Substitutions in a minibinder against a THAP4-like beta-barrel

The target was a THAP4-like heme-binding beta-barrel domain-containing protein from Acidithrix, and the sequence used may represent one domain of it. The site lay across several strands of the barrel and their adjoining loops.

Target sequence: MENGAVIEAVCGRFVGRGSGTYPTIADFEYNEITIFSLSKKGFIKYSQGTTSIGDDTPMHQEMGYLRLGADQSVEFLVVQPTGLTEVSVGSVAILGDGSVEISSGCVPMSSPSAKAVRRIERKFTFDSLGLAYWISMATNDVFLSHHLSGVLTRKVSVN

Starting minibinder, 68 residues: QETLFRRLARAFVRDVRATGGDEPPFEEFLRRNGVEVSPEEAELANVAFEVLQEFRDDPDELERRLNQ

Modelled complex:
């Protein structure tokens, strides 16, 4: 797979803000750090953490792997502390302005104690400026609807 | 063809250079720079504006990133 430009765009440390909405909850905002890092073996590790705006109290974390396949295919594997495991499939595209867009989705698996989630879809857009994302979710009571969005700037090794 | 984040970033560079860096309200930023944002994009655009503030003292750096 010809992945050099994709890896360059995706891998990095991104810091910014996100917001959440859903028909059943109040809107909220958060700070975010997201890291995609390339291992020596060529795996792309994903980690994400969020904190509250006011006092920087931890809110959400998740981790996983992004897998780049043949024919612009991707797999995005994510484990959430809420008890959800995602094995998402999708694709990567290089857009006209040179940005890299990764879209993926799945029906996540829930641990026995987790709230059921019927579907998660993720769209990530990377470039030299940073990362923007748009995440949609479906539950038993809500058809697939927008849930989370974020905008993060790419950081060069920051202390 | 450009993403929303990049369109807003370019508008941000122009706005900071034109106004000397004073932070406007988000709605005024959109209006005076002629940026159209659909209702579906409004939340992401607002978040982008908040994040772009880190470049208010260095619009040249933001432009450099936009141009690679």

In the starting design, binder Phe5 in helix 1 and Leu44, Val47, Ala48 and Val51 in helix 3 gathered around target Val151, while binder Phe5, Phe55, Leu62 and Arg65 met target Leu129. Salt bridges joined binder Arg6 to target Asp97 and Asp127, and binder Glu54 to target Lys155.

Each round altered the current lead, meaning the best design up to that point, and was judged against it. All structures and binding effects described here were computed, and would need to be confirmed by experiment.

Round 1 examined R65D, which greatly diminished predicted binding. From helix 4, binder Arg65 had rested against target Leu129, with hydrogen bonds involving backbone atoms to target Ser128 and Arg154. Aspartate is much shorter and oppositely charged, so it probably could not reach the Arg154 backbone or donate a hydrogen bond to it. The variant could not be placed reliably on the target.

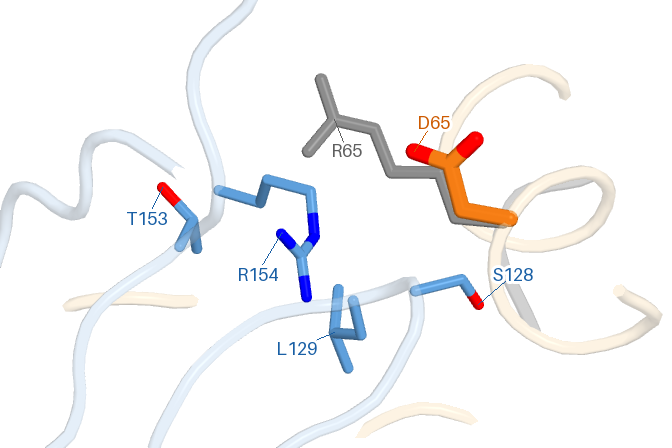
R65D overlaid on the earlier pose, with the old side chain gray, the new one orange, and target Ser128, Leu129, Thr153 and Arg154 blue. Here and below, any dashes link polar atoms that lie close in one sampled model; the text goes by what most predictions agree on, which may be fewer bonds.

In round 2, the modelled E2N variant bound less favorably than the current lead. Binder position 2, in the opening loop, only grazed target Asp97 as either glutamate or asparagine. Its neighbor Thr3, however, lost a backbone hydrogen bond to Asp97, suggesting that the substitution changed how the loop sat.

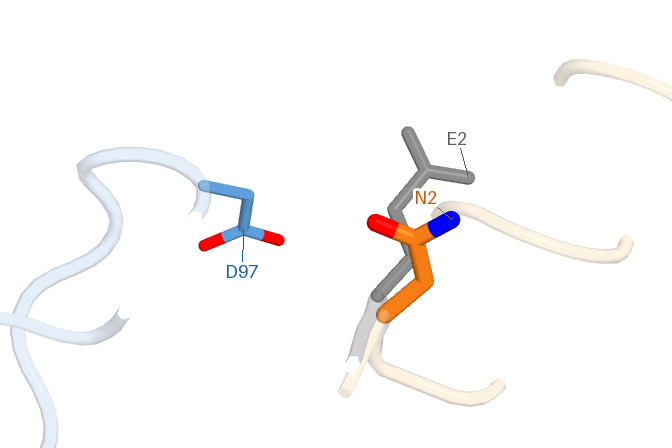
E2N beside target Asp97.

For the F5D and L44A variant of round 3, the interface was predicted to bind far worse, and no dependable complex emerged. Binder Phe5 had covered target Leu129 and Val151, and binder Leu44 had also touched Val151. Burying a carboxylate against these nonpolar residues could be costly, as could shrinking leucine to alanine, but the two effects were not separated.

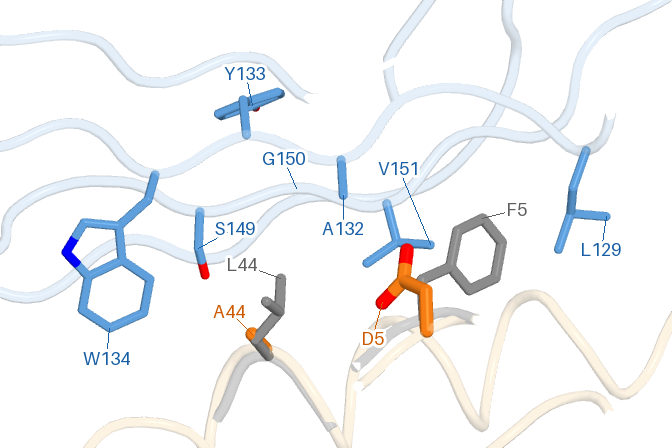
F5D and L44A overlaid on the earlier pose, near target Leu129, Trp134 and Val151.

Round 4 combined L44A with E54R, and computed binding fell sharply. In helix 3, binder Glu54 had formed a hydrogen bond to target Thr153 and a salt bridge to target Lys155. Arginine would put a positive charge near that lysine, while alanine at 44 would offer target Val151 less surface. Either might explain why the variant had no well-defined position on the barrel.

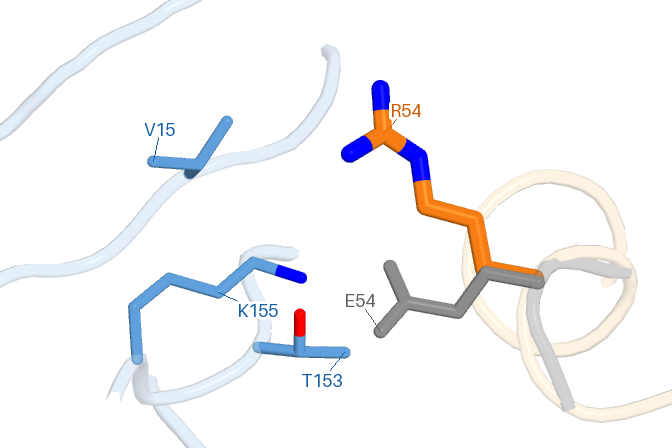
E54R overlaid on the earlier pose, with target Val15, Thr153 and Lys155.

In round 5, the modelled F5V and A48I variant bound far less favorably than the current lead. One substitution removed the ring spanning target Leu129 and Val151, and the other put a branched side chain where a small alanine had met Val151. A gap, crowding or both were plausible, but the structure was too uncertain to tell.

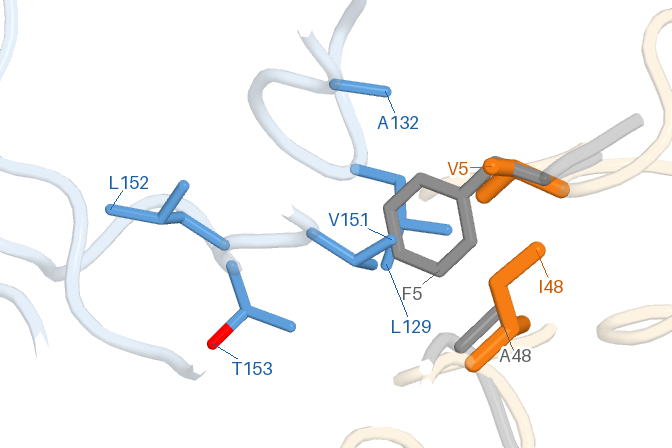
F5V and A48I near target Leu129, Ala132 and Val151.

For round 6, with F5E and N46Y, the predicted interface bound far worse and gave no trustworthy arrangement. Binder Asn46 in helix 3 had only skimmed target Glu29, whereas Phe5 had lain on the nonpolar patch. An acid at position 5 was therefore the likelier cause, although the bulky tyrosine could not be excluded.

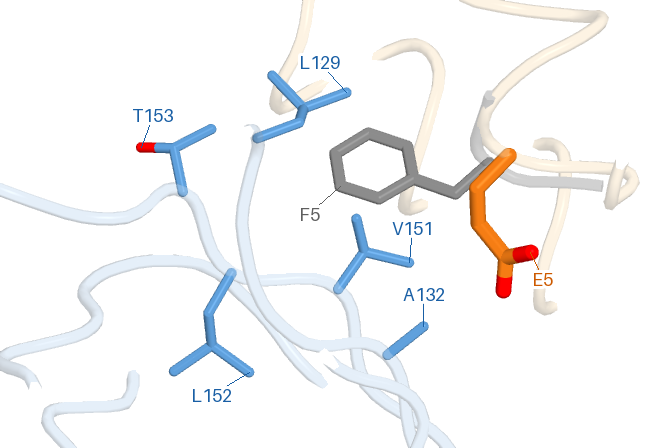
F5E overlaid on the earlier pose, with target Leu129, Ala132 and Val151.

Round 7 tested V51R, which greatly weakened predicted binding. Binder Val51 had fitted against target Gly16, Arg17 and Val151. No reliable placement was found for the variant, perhaps because arginine was too long for this close approach and brought a like charge toward Arg17.

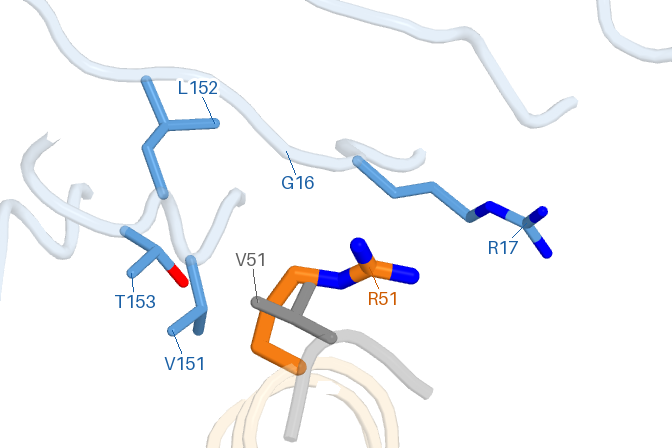
V51R with target Gly16, Arg17 and Val151.

In round 8, the E2K variant was computed to bind less favorably than the current lead. Binder Lys2 made fuller contact with target Asp97 than glutamate had, but formed no salt bridge. Elsewhere, binder Val51 lost contact with target Gly16, and binder Phe55 with target Thr153. These distant losses may have outweighed any local attraction.

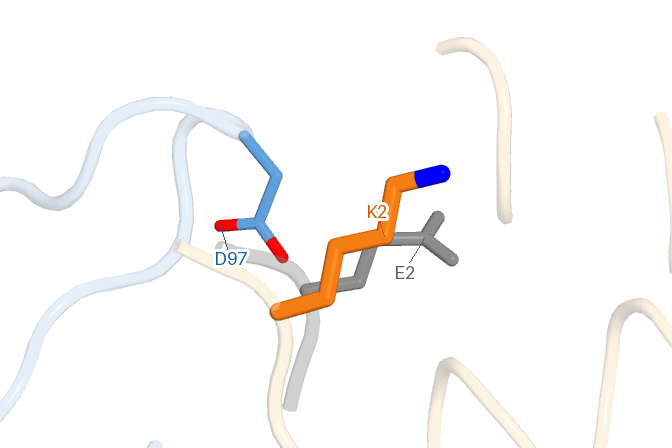
E2K beside target Asp97.

For the E43Q and V47L variant of round 9, the interface was predicted to bind far better. Both positions lay in helix 3. Binder Glu43 had touched and hydrogen-bonded to target Ser19, whereas Gln43 hydrogen-bonded to target Ser19, His146 and Ser149. Binder Leu47 kept valine's contacts with target Arg17 and Val151 and extended over Gly18, Ser19 and Gly150. An amide can both donate and accept hydrogen bonds, and glycines leave low ground on a sheet that a longer side chain can fill. Either substitution or both could have supplied the gain, and the pair was carried forward in the new lead.

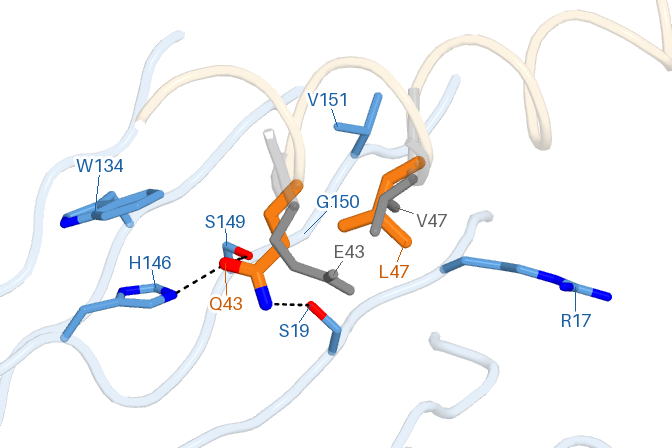
E43Q and V47L with target Arg17, Ser19, His146, Ser149, Gly150 and Val151.

Round 10 examined E2R, which left predicted binding essentially unaffected. Binder Arg2 gained a salt bridge to target Asp97 and a hydrogen bond to target Ser99, and binder Phe5, Leu44 and Leu47 found extra packing. However, binder Thr3 and Arg6 lost their hydrogen bond and salt bridge to Asp97, and binder Gln43 lost its bond to target His146. The new interactions seemed merely to replace old ones, and Glu2 was retained.

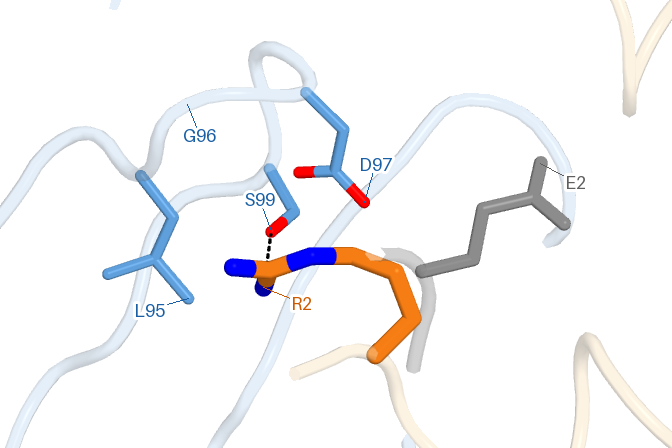
E2R with target Leu95, Gly96, Asp97 and Ser99.

In round 11, the modelled V51I variant bound less favorably than the current lead. Binder Val51 by then touched target Thr153 as well as Gly16, Arg17 and Val151. Isoleucine kept the others but lost Thr153. Together with V51R, this suggested a space with little room for anything larger than valine.

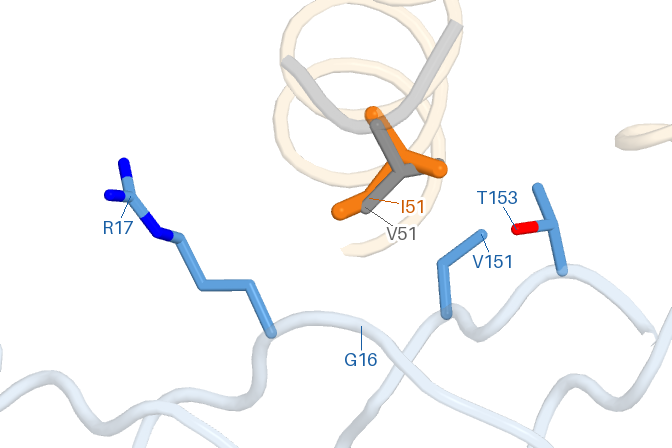
V51I with target Gly16, Arg17, Val151 and Thr153.

For the L44F variant of round 12, the computed interface bound better. In the current lead, binder Leu44 had lain against target Trp134 and Ser149, while phenylalanine settled on target Ala132 and Val151. Binder Arg6 also gained packing against target Asp97, and binder Arg65 against target Leu129, although binder Gln43 lost its hydrogen bond to target His146. The broad ring probably suited the nonpolar center of the site. L44F joined E43Q and V47L in the current lead.

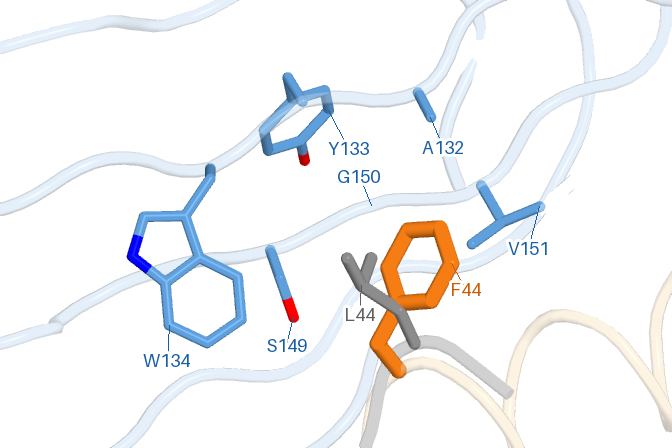
L44F with target Ala132, Trp134, Ser149 and Val151.

Round 13 paired E40Y with E54F, and predicted binding was greatly diminished. Binder position 40 in helix 3 only brushed target Trp134, before and after. Binder Phe54 gave up glutamate's hold on target Thr153 and Lys155 and scarcely reached target Arg17. Binder Leu47 gained contact with target Gly150, while binder Arg6 lost packing against target Asp97. The missing polar bonds at 54 were the likeliest cause, though E54F was not tested alone.

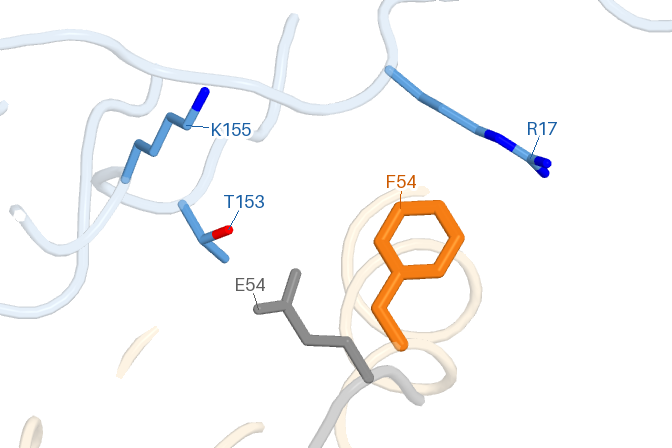
E54F with target Arg17, Thr153 and Lys155.

In round 14, the modelled F5L and V35I variant bound about as favorably as the current lead and was not adopted. Binder Leu5 preserved the contacts with target Leu129 and Val151, suggesting that an aromatic ring was not essential. Binder loop position 35 had no lasting target contact in either form. Binder Leu47 picked up target Gly150, while binder Val51 let go of target Gly16.

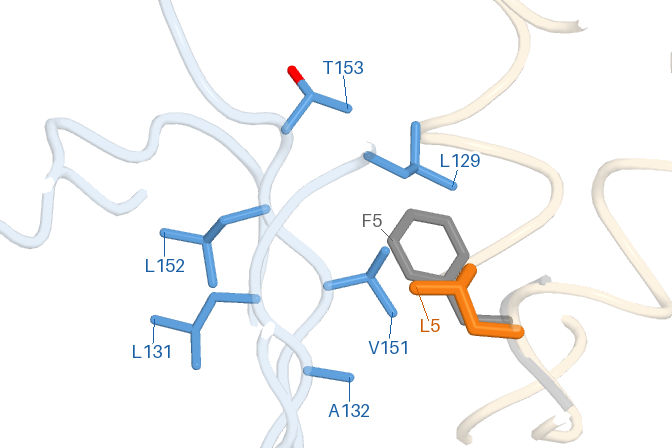
F5L with target Leu129, Ala132 and Val151.

For the R6Y variant of round 15, the interface was expected to bind far worse. From helix 1, binder Arg6 had formed salt bridges to target Asp97 and Asp127. Tyrosine still leaned on Asp127 and hydrogen-bonded to target Ser128, but a neutral side chain apparently could not replace a positive charge between these acids.

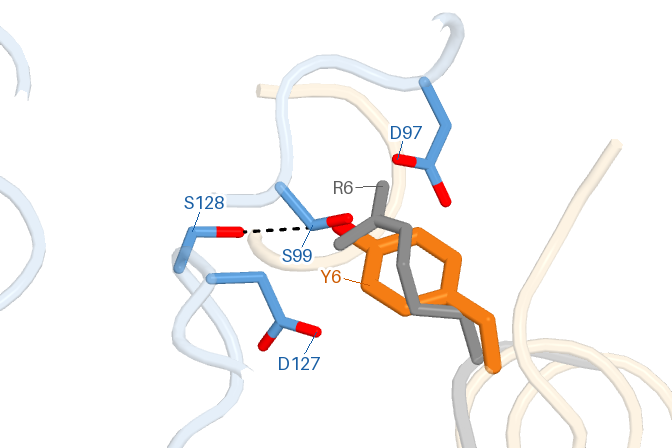
R6Y with target Asp97, Ser99, Asp127 and Ser128.

Round 16 examined F5L with R14E, and computed binding was about the same, so the lead stood. Binder Leu5 again met target Leu129 and Val151, and the shifts at binder positions 47 and 51 matched round 14. Binder position 14 in helix 1 made no persistent target contact, which may explain why reversing its charge was tolerated.

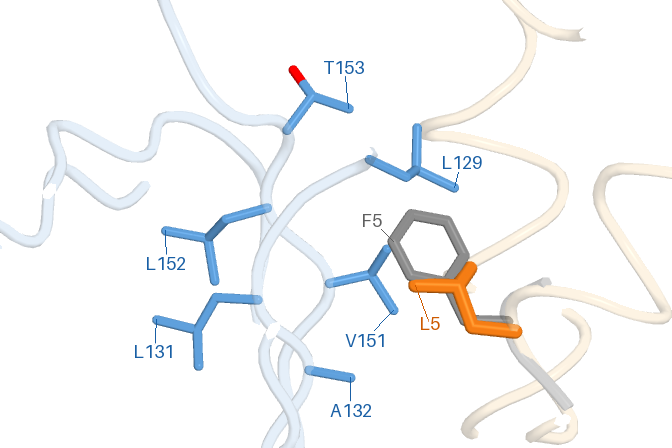
F5L near target Leu129, Leu131 and Val151.

In round 17, E2K was tried on the updated design, and the modelled variant bound far less favorably than the current lead. Binder Glu2 had touched target Asp97 despite their like charges, so lysine might have seemed a natural partner. Instead, Lys2 lay against target Thr125, and binder Arg6 lost its packing against Asp97. These changes did not fully explain the size of the loss.

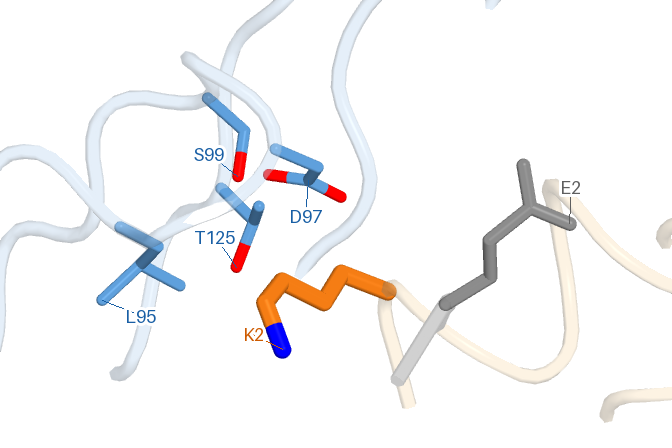
E2K with the old binder overlaid on the new pose, near target Leu95, Asp97, Ser99 and Thr125.

For the F5L and P25S variant of round 18, the predicted interface bound much as before, and neither substitution was kept. Binder Leu5 once more covered target Leu129 and Val151. Binder loop position 25 did not steadily engage the target, whether as rigid proline or as more flexible serine.

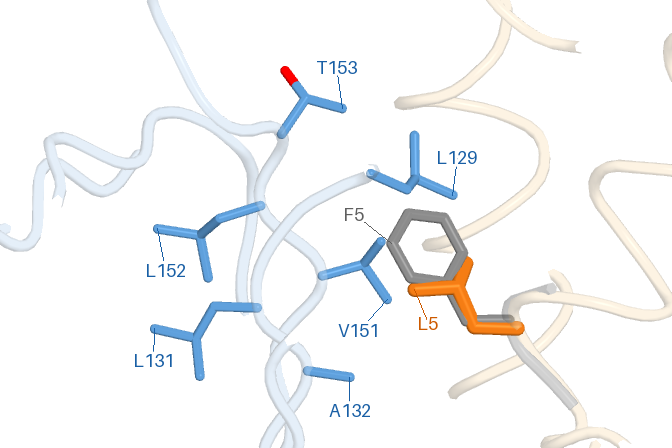
F5L alongside target Leu129, Val151 and Thr153.

Round 19 tested L66Y, which sharply reduced predicted binding. Binder Leu66 in helix 4 had lightly touched target Leu129, whereas tyrosine held no stable contact. Binder Leu47 also lost packing against target Arg17, and binder Glu54 against target Thr153. The larger side chain may have disturbed how the helices sat together, though the contacts alone did not establish this.

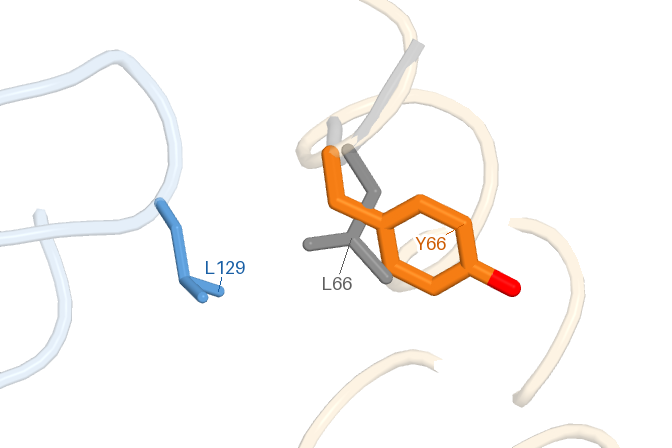
L66Y beside target Leu129.

The best design overall was the lead from round 12, carrying E43Q, L44F and V47L. It was predicted to bind far better than the starting design, and its interface was modelled with confidence.

Final sequence: QETLFRRLARAFVRDVRATGGDEPPFEEFLRRNGVEVSPEEAQFANLAFEVLQEFRDDPDELERRLNQ

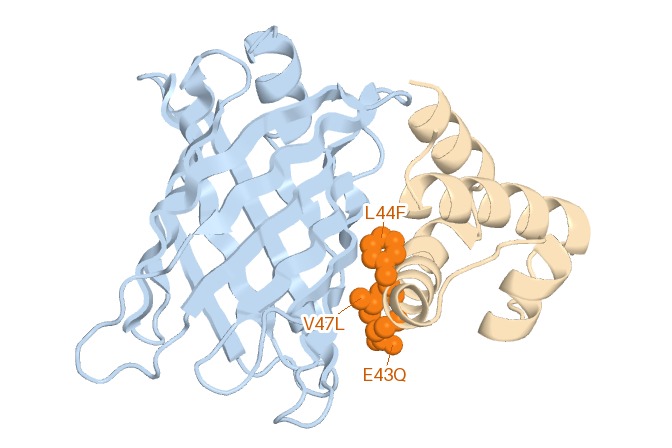
The whole final complex, with the target pale blue, the binder pale orange, and the E43Q, L44F and V47L side chains as orange spheres.

Taken together, the predictions favored a well-fitted nonpolar core over target Val151 and Leu129. This meant phenylalanine or leucine at binder position 5, phenylalanine at 44 and compact valine at 51, with alanine retained at 48. Leucine at 47 and glutamine at 43 were favored as a pair. The glutamine's partners varied between models, and in the final one it touched target Ser19 and hydrogen-bonded to target Glu29. Around the core, the predictions favored binder Arg6 between target Asp97 and Asp127, binder Glu54 beside target Thr153 and Lys155, and binder Arg65 reaching the backbone of target Arg154.

The predictions argued against tyrosine at binder positions 6 and 66, aspartate at 65, larger side chains at 51, and asparagine or lysine at 2, where simple charge matching was a poor guide. Acids or valine at 5, alanine at 44, isoleucine at 48 and replacement of Glu54 also appeared best avoided, although each was seen only alongside another substitution.